# Side-chain choices in a minibinder for an actinomycete methyltransferase domain

The target was a methyltransferase domain-containing protein from Actinomycetes.

Target sequence: MLTELRRPLPGVRALSGSAEAIPLPDSSVDAVLAGNAMHWFDMAVAGLEIARVLAPGGILAGLWNVMDDGVEWVSGLARVSGSAAIGPRDTPASWRAATADMHLPKNGVPARFGSPAQAEFPHGQRRTADSLVATLATRAGLLGMPEQERKATLGRIRAFLASRPETARGEFTLPMQTGVLRVRRL

Starting binder: MTREEARELVREALGDSIDLTEAMIDELAEALVALPEPEKRLGRIKRDADGEPPFVVMEVELS

Predicted starting complex, target first:
Amino acid sequence: MLTELRRPLPGVRALSGSAEAIPLPDSSVDAVLAGNAMHWFDMAVAGLEIARVLAPGGILAGLWNVMDDGVEWVSGLARVSGSAAIGPRDTPASWRAATADMHLPKNGVPARFGSPAQAEFPHGQRRTADSLVATLATRAGLLGMPEQERKATLGRIRAFLASRPETARGEFTLPMQTGVLRVRRL
Amino acid sequence: MTREEARELVREALGDSIDLTEAMIDELAEALVALPEPEKRLGRIKRDADGEPPFVVMEVELS
């Protein structure tokens, strides 16, 4: 659905397509940016498509917001939530590993990428326990659960947040990092 | 393009999809400034905001 195009940016054309079949000519763009999106792609196909539309010397940047589980209460939240709410790419502990092999074309093809670079950029989100639970409740793993299991998982999350001095009252900062995977098209 | 133009492009392209920090904006803007031609196009691939997994391919013309 193209509802996201409600507010066009100047000079932006919105095109219907997918990462696996990009409706752009070869070498027609100099940069491709993908925020919170690349883990949904079939990268064996999409990596070739992205390399195809990039001009040589262009860049692909994939970006993800992850919770900083180097902070103890965040690590505790991840354990209580289970992978359905806080999965492998949702924390820095596993983000680098999960994105290290994204099936980027390197050898044996003309349109290929050089060595990837990874970086993390720390920041925080202001949250209440209610707002954090609401966000986690929208995760695909929880939405796909049987209703009783979903309720039990959200209940464990609420109980955990209520048990911690960092999150039990009022507003708090959810420690975050944005992970960036950047590669150059050769 | 200038560094400030590149910084604004990064904010406009990603700001509704991802949390941005000044350091990240600087890193991406540096990469854009290093591109060889000033009239190049920026592609953006993002997930549809309505919760279905369709993807929108966006082409941004640099002026």

All structures and changes in binding described here were computed, not measured.

## The strands and the tail

The first variant changed binder Arg41 to Phe and Met58 to Gln. Arg41, in the first strand, had paired its backbone with target Asp30, while Met58, in the second, rested on target Val12. The variant was predicted to keep the affinity of the starting design, which remained the baseline. Phe41 lay against Asp30 without backbone pairing, and Gln58 only grazed the target, suggesting that neither original side chain was essential.

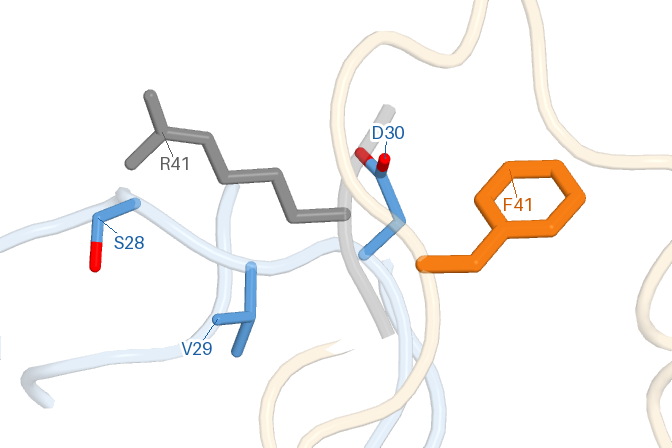
Binder Arg41 to Phe beside target Ser28, Val29 and Asp30, with the old side chain gray, the new one orange and target residues blue. Dashes in these pictures mark polar contacts in a single prediction; the description keeps to bonds found in a majority of the models.

Glu61, in the binder's tail, was changed to Ser. Its backbone had hydrogen-bonded to that of target Gly11. The prediction placed this variant level with the baseline, and it was set aside. The bond survived, probably because it needed no particular side chain.

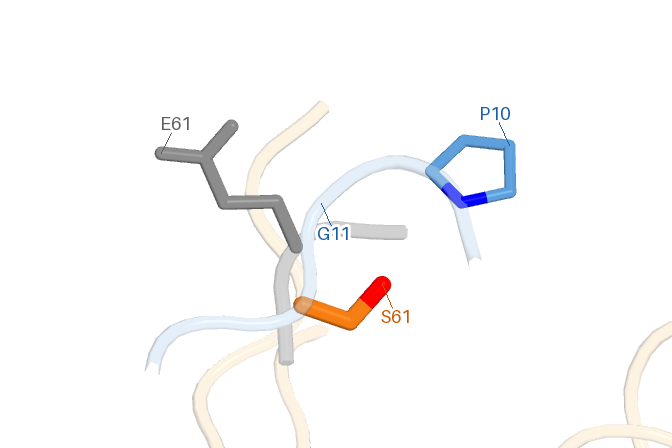
Binder Glu61 to Ser beside target Pro10 and Gly11.

## The loop between the helices

Binder Asp19 was changed to His. Its backbone had bonded to target Asn65 and Thr178, and it had also touched target His123 and hydrogen-bonded to Gln125. In the model, the variant seemed to bind less strongly than the baseline. No reliable bound arrangement emerged, but a bulkier ring plausibly could not reproduce the short carboxylate's polar fit.

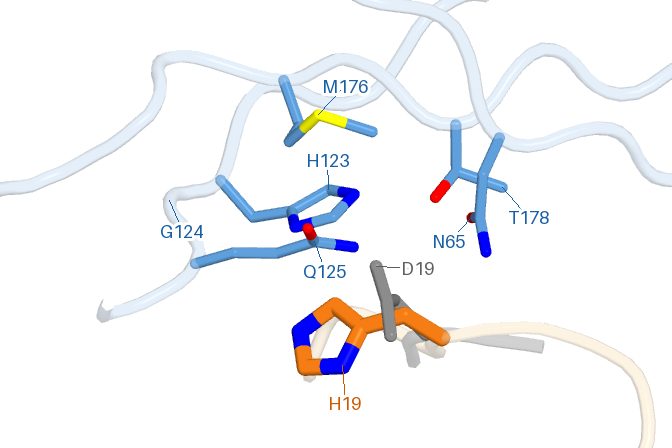
Binder Asp19 to His among target Asn65, His123, Gln125 and Thr178.

## The strands and the first helix

Binder Val56, which only brushed target Ala14 and Leu15 from the second strand, was changed to Glu. Predicted binding was up, and this variant became the baseline. Glu56 held no lasting target contact, although binder Arg41 gained hydrogen bonds to the backbone of target Ser28 and Ala31. Any benefit appeared to be indirect.

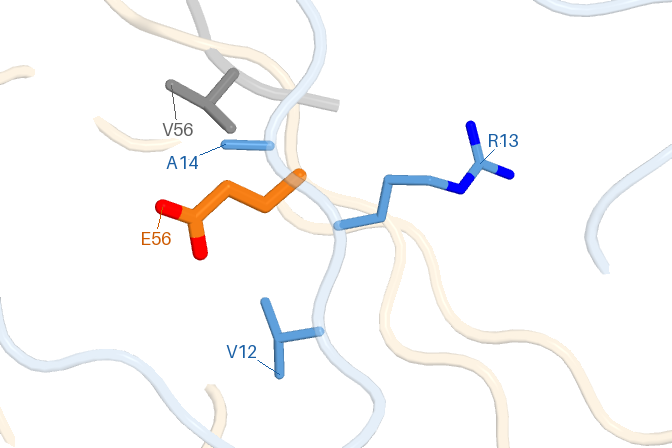
Binder Val56 to Glu near target Val12, Arg13 and Ala14, with the old binder superimposed on the new pose.

The next variant changed binder Ile45 to Val and Val57 to Glu. Ile45 had paired with the backbone of target Leu33 and nestled among target Ala19, Val32, Phe41 and Ile50; Val57 had skimmed target Arg13, Leu15 and Leu24. With both mutations in place, expected affinity was far lower. The binder could not be placed with confidence. Poorer filling of a hydrophobic pocket, a charge near leucines, or both may have been responsible.

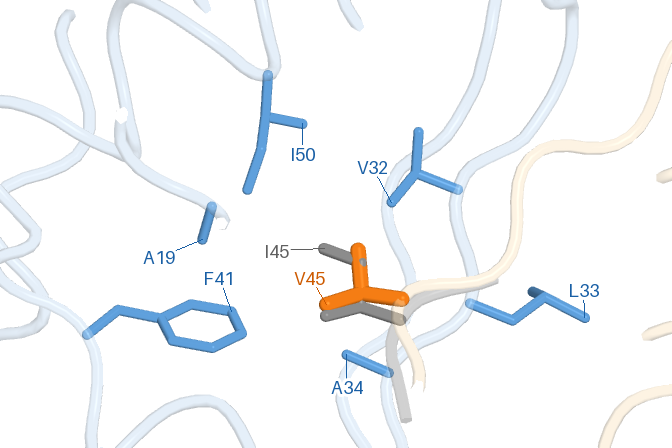
Binder Ile45 to Val among target Ala19, Val32, Phe41 and Ile50.

Leu14, which leaned on target Leu33 and Leu63 from the binder's first helix, was shortened to Val. This variant was predicted to retain the baseline's affinity and was not kept. Val14 scarcely reached those leucines, but new hydrogen bonds from the adjoining loop to target Asn65 and His123 may have compensated.

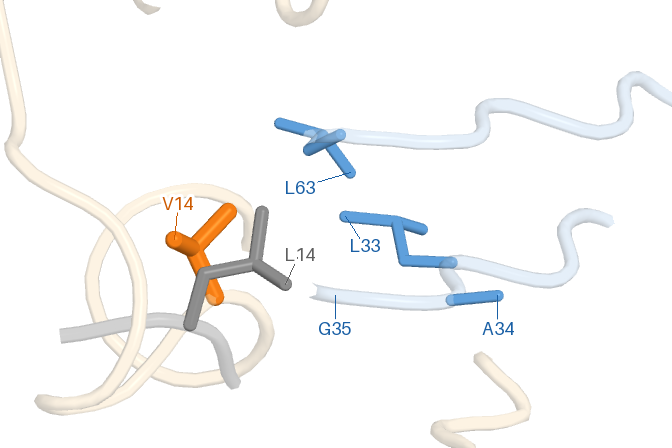
Binder Leu14 to Val beside target Leu33 and Leu63.

Binder Leu42, lying against target Ala31 and Leu33 in the first strand, became Phe. The calculation ranked it level with the baseline, so Leu stayed. Phe42 touched only Ala31, and binder Arg41 lost its recently gained hydrogen bonds. The extra bulk apparently found no additional surface to cover.

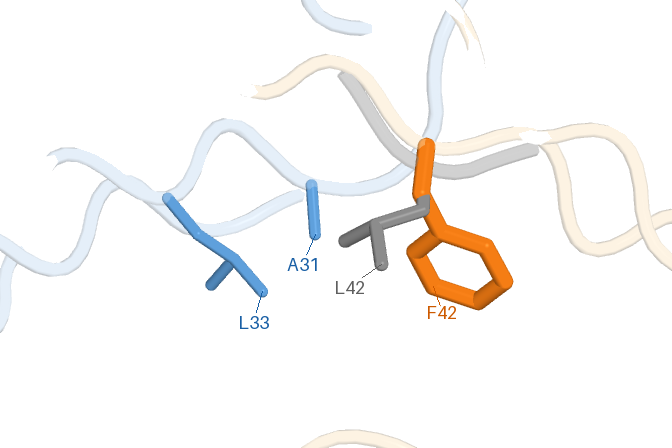
Binder Leu42 to Phe beside target Ala31 and Leu33.

Binder Leu14 to Trp was combined with Pro36 to Tyr. Leu14 had contacted target Leu33 and Leu63, whereas Pro36, in a loop, had no regular partner. The modelled variant appeared to bind far less strongly than the baseline and gave no dependable structure. The indole may have crowded the site, or losing proline may have loosened the loop; the effects were not separated.

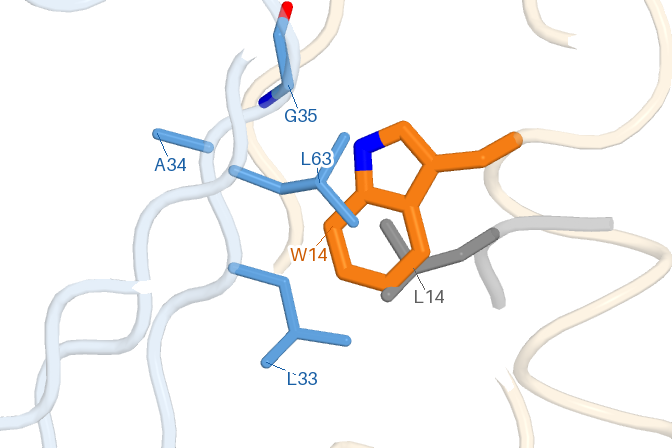
Binder Leu14 to Trp beside target Leu33, Gly35 and Leu63.

Arg44, in the binder's first strand and only lightly touching target Leu33, was changed to Gly. Computed binding was down. The light contact remained, but binder Ile18 lost target Thr178, and binder Ile45 lost target Ile50. Glycine's flexibility probably made the strand less stable.

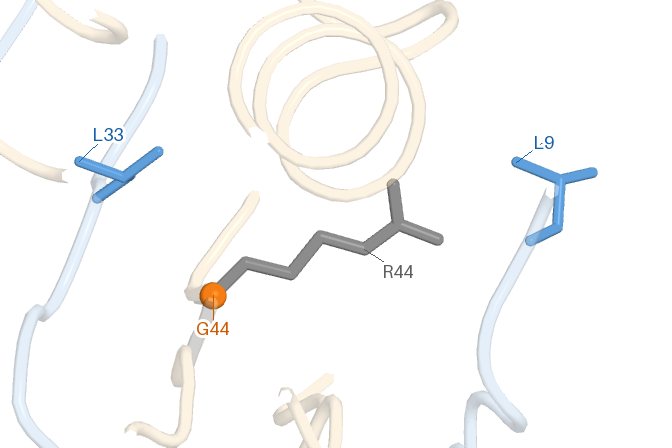
Binder Arg44 to Gly near target Leu9 and Leu33.

## The loops

Binder Arg47, resting on target Trp40 just beyond the first strand, became Ile. With this mutation, predicted affinity was essentially unchanged, and the baseline stood. The binder shifted, with Ile47 meeting target Ala19, Ala34 and Phe41 and pairing with the backbone of target Leu33 and Gly35. Contacts lost by binder Ile18 and Arg41 may have offset these gains.

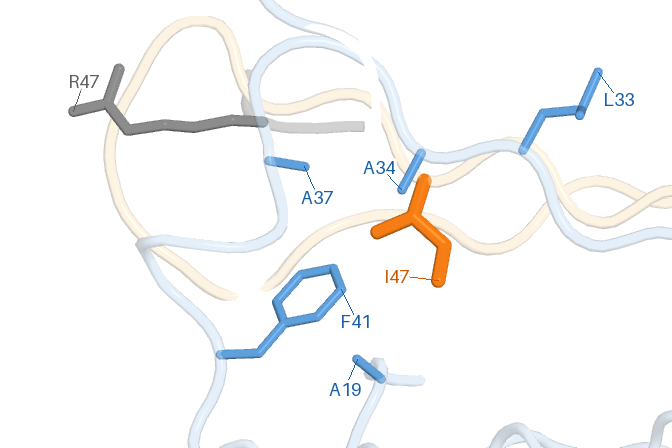
Binder Arg47 to Ile near target Ala19, Ala34 and Phe41, with the old binder superimposed on the new pose.

Binder Ile18 was changed to Asn. From the loop between the helices, it had filled a site formed by target Gly35, Leu63, Trp64, Asn65 and Thr178. The variant was predicted to lose affinity, and its placement was uncertain. Because Asn is similar in size but polar, the site likely preferred a hydrophobic occupant.

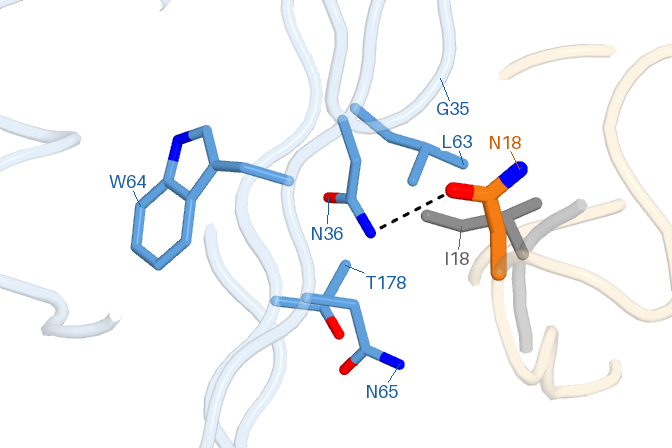
Binder Ile18 to Asn among target Gly35, Leu63, Trp64 and Thr178.

Binder Leu14 to Ser and Ile18 to Gly were then made together. Both residues had touched target Leu63 and the surface around it. The prediction put the pair far below the baseline, with no trustworthy complex. Stripping the hydrophobic cover from this patch was a likely cause, although each mutation's share was unknown.

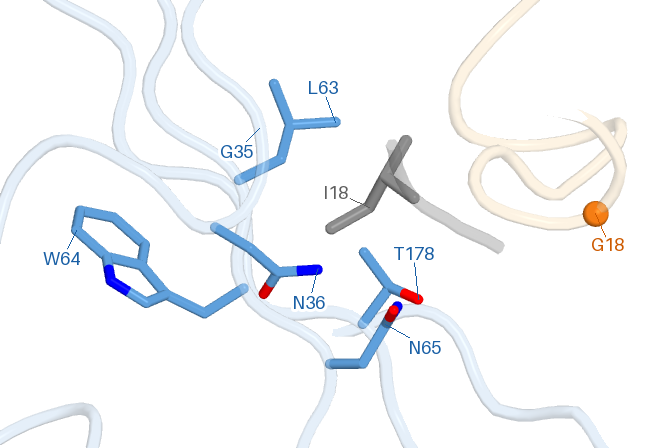
Binder Ile18 to Gly near target Leu63, Trp64 and Asn65, with the variant superimposed on the earlier pose.

Binder Asp16 to Glu was paired with Phe55 to Leu. Neither loop residue consistently touched the target in this baseline. In the model, the variant seemed to bind about as strongly, and it was not retained. Glu16 stayed free, while Leu55 reached target Phe41, a gain perhaps cancelled by reduced packing at binder Ile18.

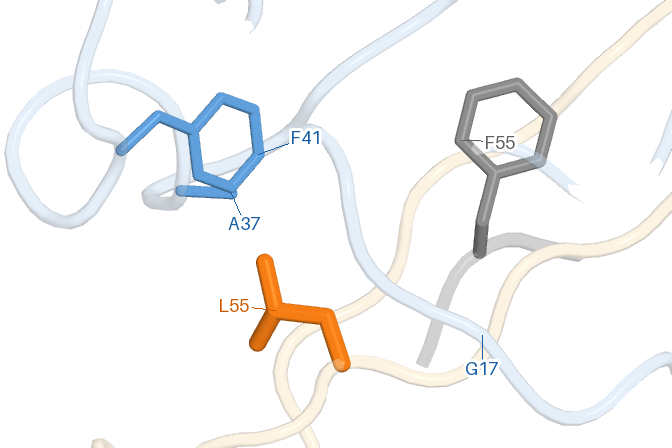
Binder Phe55 to Leu near target Gly17, Ala37 and Phe41, with the old binder superimposed on the new pose.

## The second helix

Binder Met24 was changed to Trp and Glu27 to Tyr. Met24 had lain across target Leu63, Phe121, Thr178 and Val180; Glu27 had touched Phe121 and formed a salt bridge with target Arg182. Predicted binding rose, and both mutations entered the baseline.

Trp24 kept the methionine's partners except Val180. Tyr27 covered target Ala119, Phe121, Val180 and Arg182, with a backbone hydrogen bond to the arginine, and binder Leu28 reached target Ala61 and Leu63. Broad aromatic rings probably suited this largely nonpolar sheet enough to outweigh the lost salt bridge, though neither mutation could be credited alone.

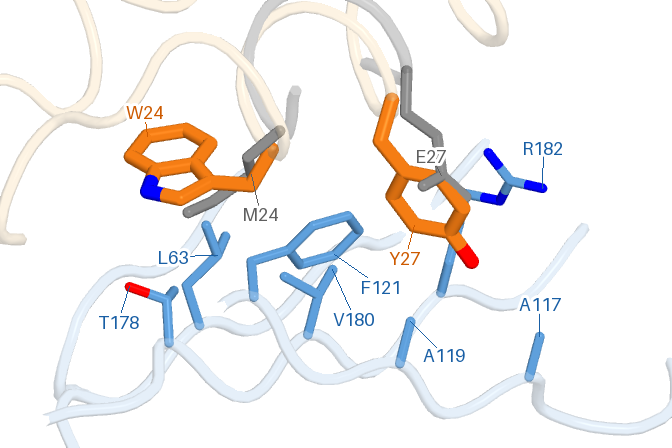
Binder Met24 to Trp and Glu27 to Tyr against target Leu63, Phe121, Val180 and Arg182.

## The loops flanking the first strand

Binder Glu52, which had no persistent target contact, was changed to Arg. With the charge reversed, expected affinity was about the same, so Glu stayed. Arg52 also lacked a partner, which may explain the indifference, although binder Lys40 and Pro53 gained some packing.

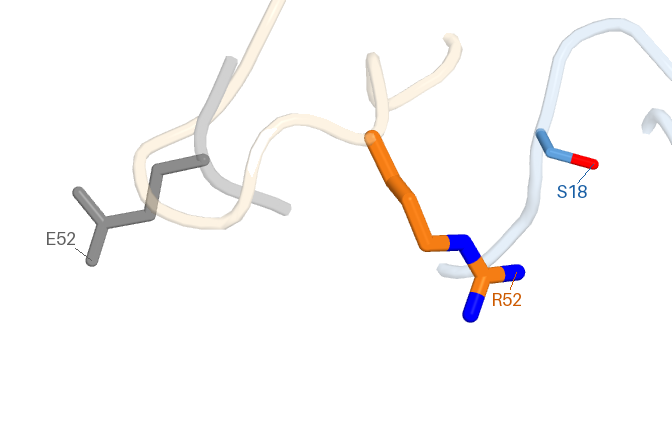
Binder Glu52 to Arg near target Ser18, with the old binder superimposed on the new pose.

Binder Glu39, just within reach of target Asp30, became Val. The variant was predicted to gain greatly in affinity and became the baseline. Val39 settled against Asp30. Binder Ile45 exchanged target Ala19 and Ile50 for Ala34 and Ala37, and extended its backbone pairing to target Gly35. Removing repulsion between carboxylates plausibly let the strand seat more fully.

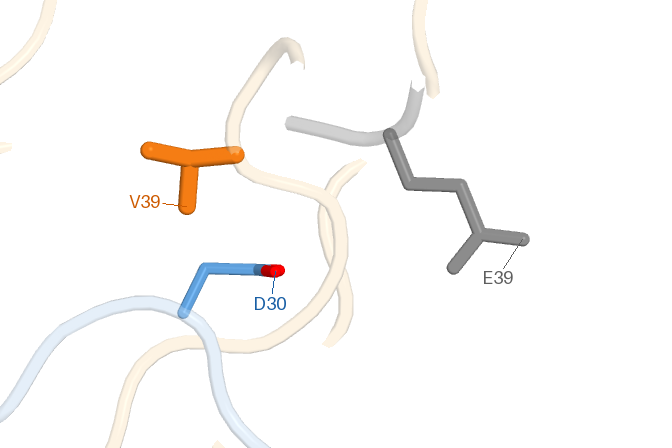
Binder Glu39 to Val beside target Asp30, with the old binder superimposed on the new pose.

Binder Glu52 to Arg was tried again in this baseline, where Glu52 hydrogen-bonded to target Ser18 and touched target Phe41. The calculation placed it level with the baseline, and it was left out. Arg52 formed a salt bridge with target Glu20, bonded to the backbone of target Trp40, and lay against Trp40 and Phe41. One set of interactions had apparently replaced another of similar worth.

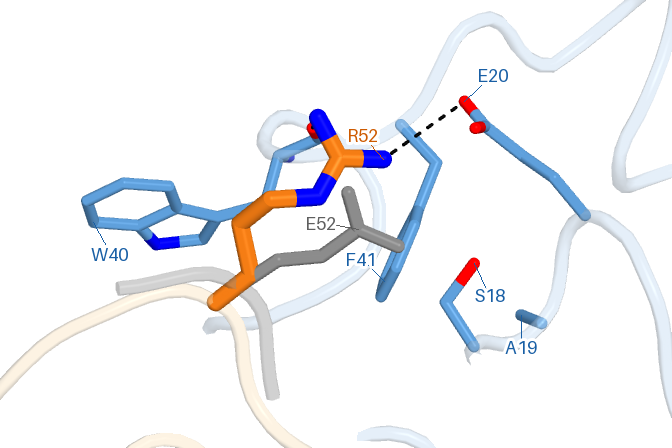
Binder Glu52 to Arg among target Ser18, Glu20, Trp40 and Phe41.

## The surface of the first helix

Binder Glu8, which made no sustained contact with the target, was changed to Trp. The modelled variant appeared to bind about as strongly as the baseline and was not adopted. Trp8 reached target Arg7 and Pro8, a peripheral contact perhaps too exposed to matter.

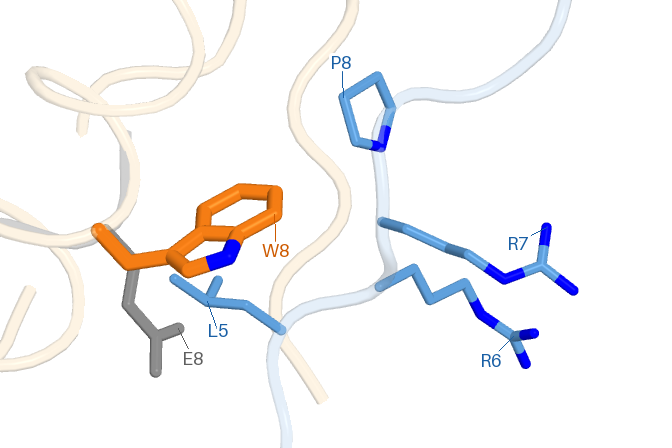
Binder Glu8 to Trp beside target Arg7 and Pro8.

## The whole interface

The best design carried Met24 to Trp, Glu27 to Tyr, Glu39 to Val and Val56 to Glu, and its predicted binding was far better than that of the start.

Final binder: MTREEARELVREALGDSIDLTEAWIDYLAEALVALPEPVKRLGRIKRDADGEPPFEVMEVELS

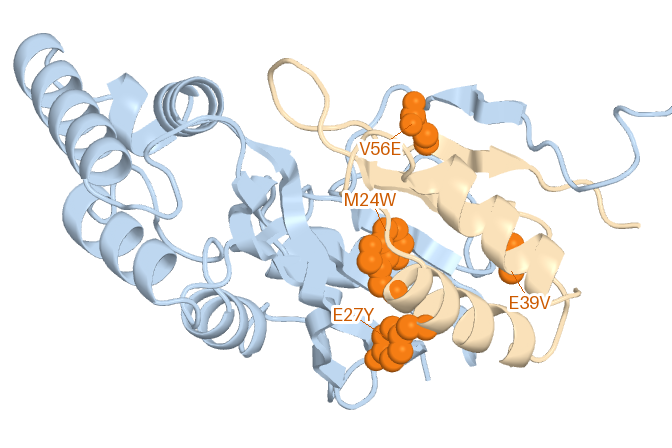
The final complex, with the target pale blue, the binder pale orange and side chains that differ from the start shown as orange spheres.

The predictions favored a binder that combined hydrophobic packing with backbone pairing. Between its helices, they favored hydrophobic Ile18 against target Leu63 and Trp64, with small, polar Asp19 bonding to target His123 and Gln125. On the binder's second helix, they favored aromatic Trp24 and Tyr27 together over the sheet around target Phe121. Binder position 14 accepted either Leu or Val.

The binder's first strand paired along target Asp30 to Gly35. It fared best with uncharged Val39 leading into it, and it held hydrophobic Ile45 against target Phe41. The second strand ran along target Gly11 to Leu15, with Glu preferred to Val at binder position 56.

The predictions argued against Asn at binder position 18, His at 19, an acid at 39 and Gly at 44. They also disfavored, though only as tested pairs, Val45 with Glu57, Trp14 with Tyr36, and Ser14 with Gly18. New contacts at binder positions 8, 47 and 52 brought no clear predicted gain, so preserving the central packing and strand pairing mattered more than extending the edges.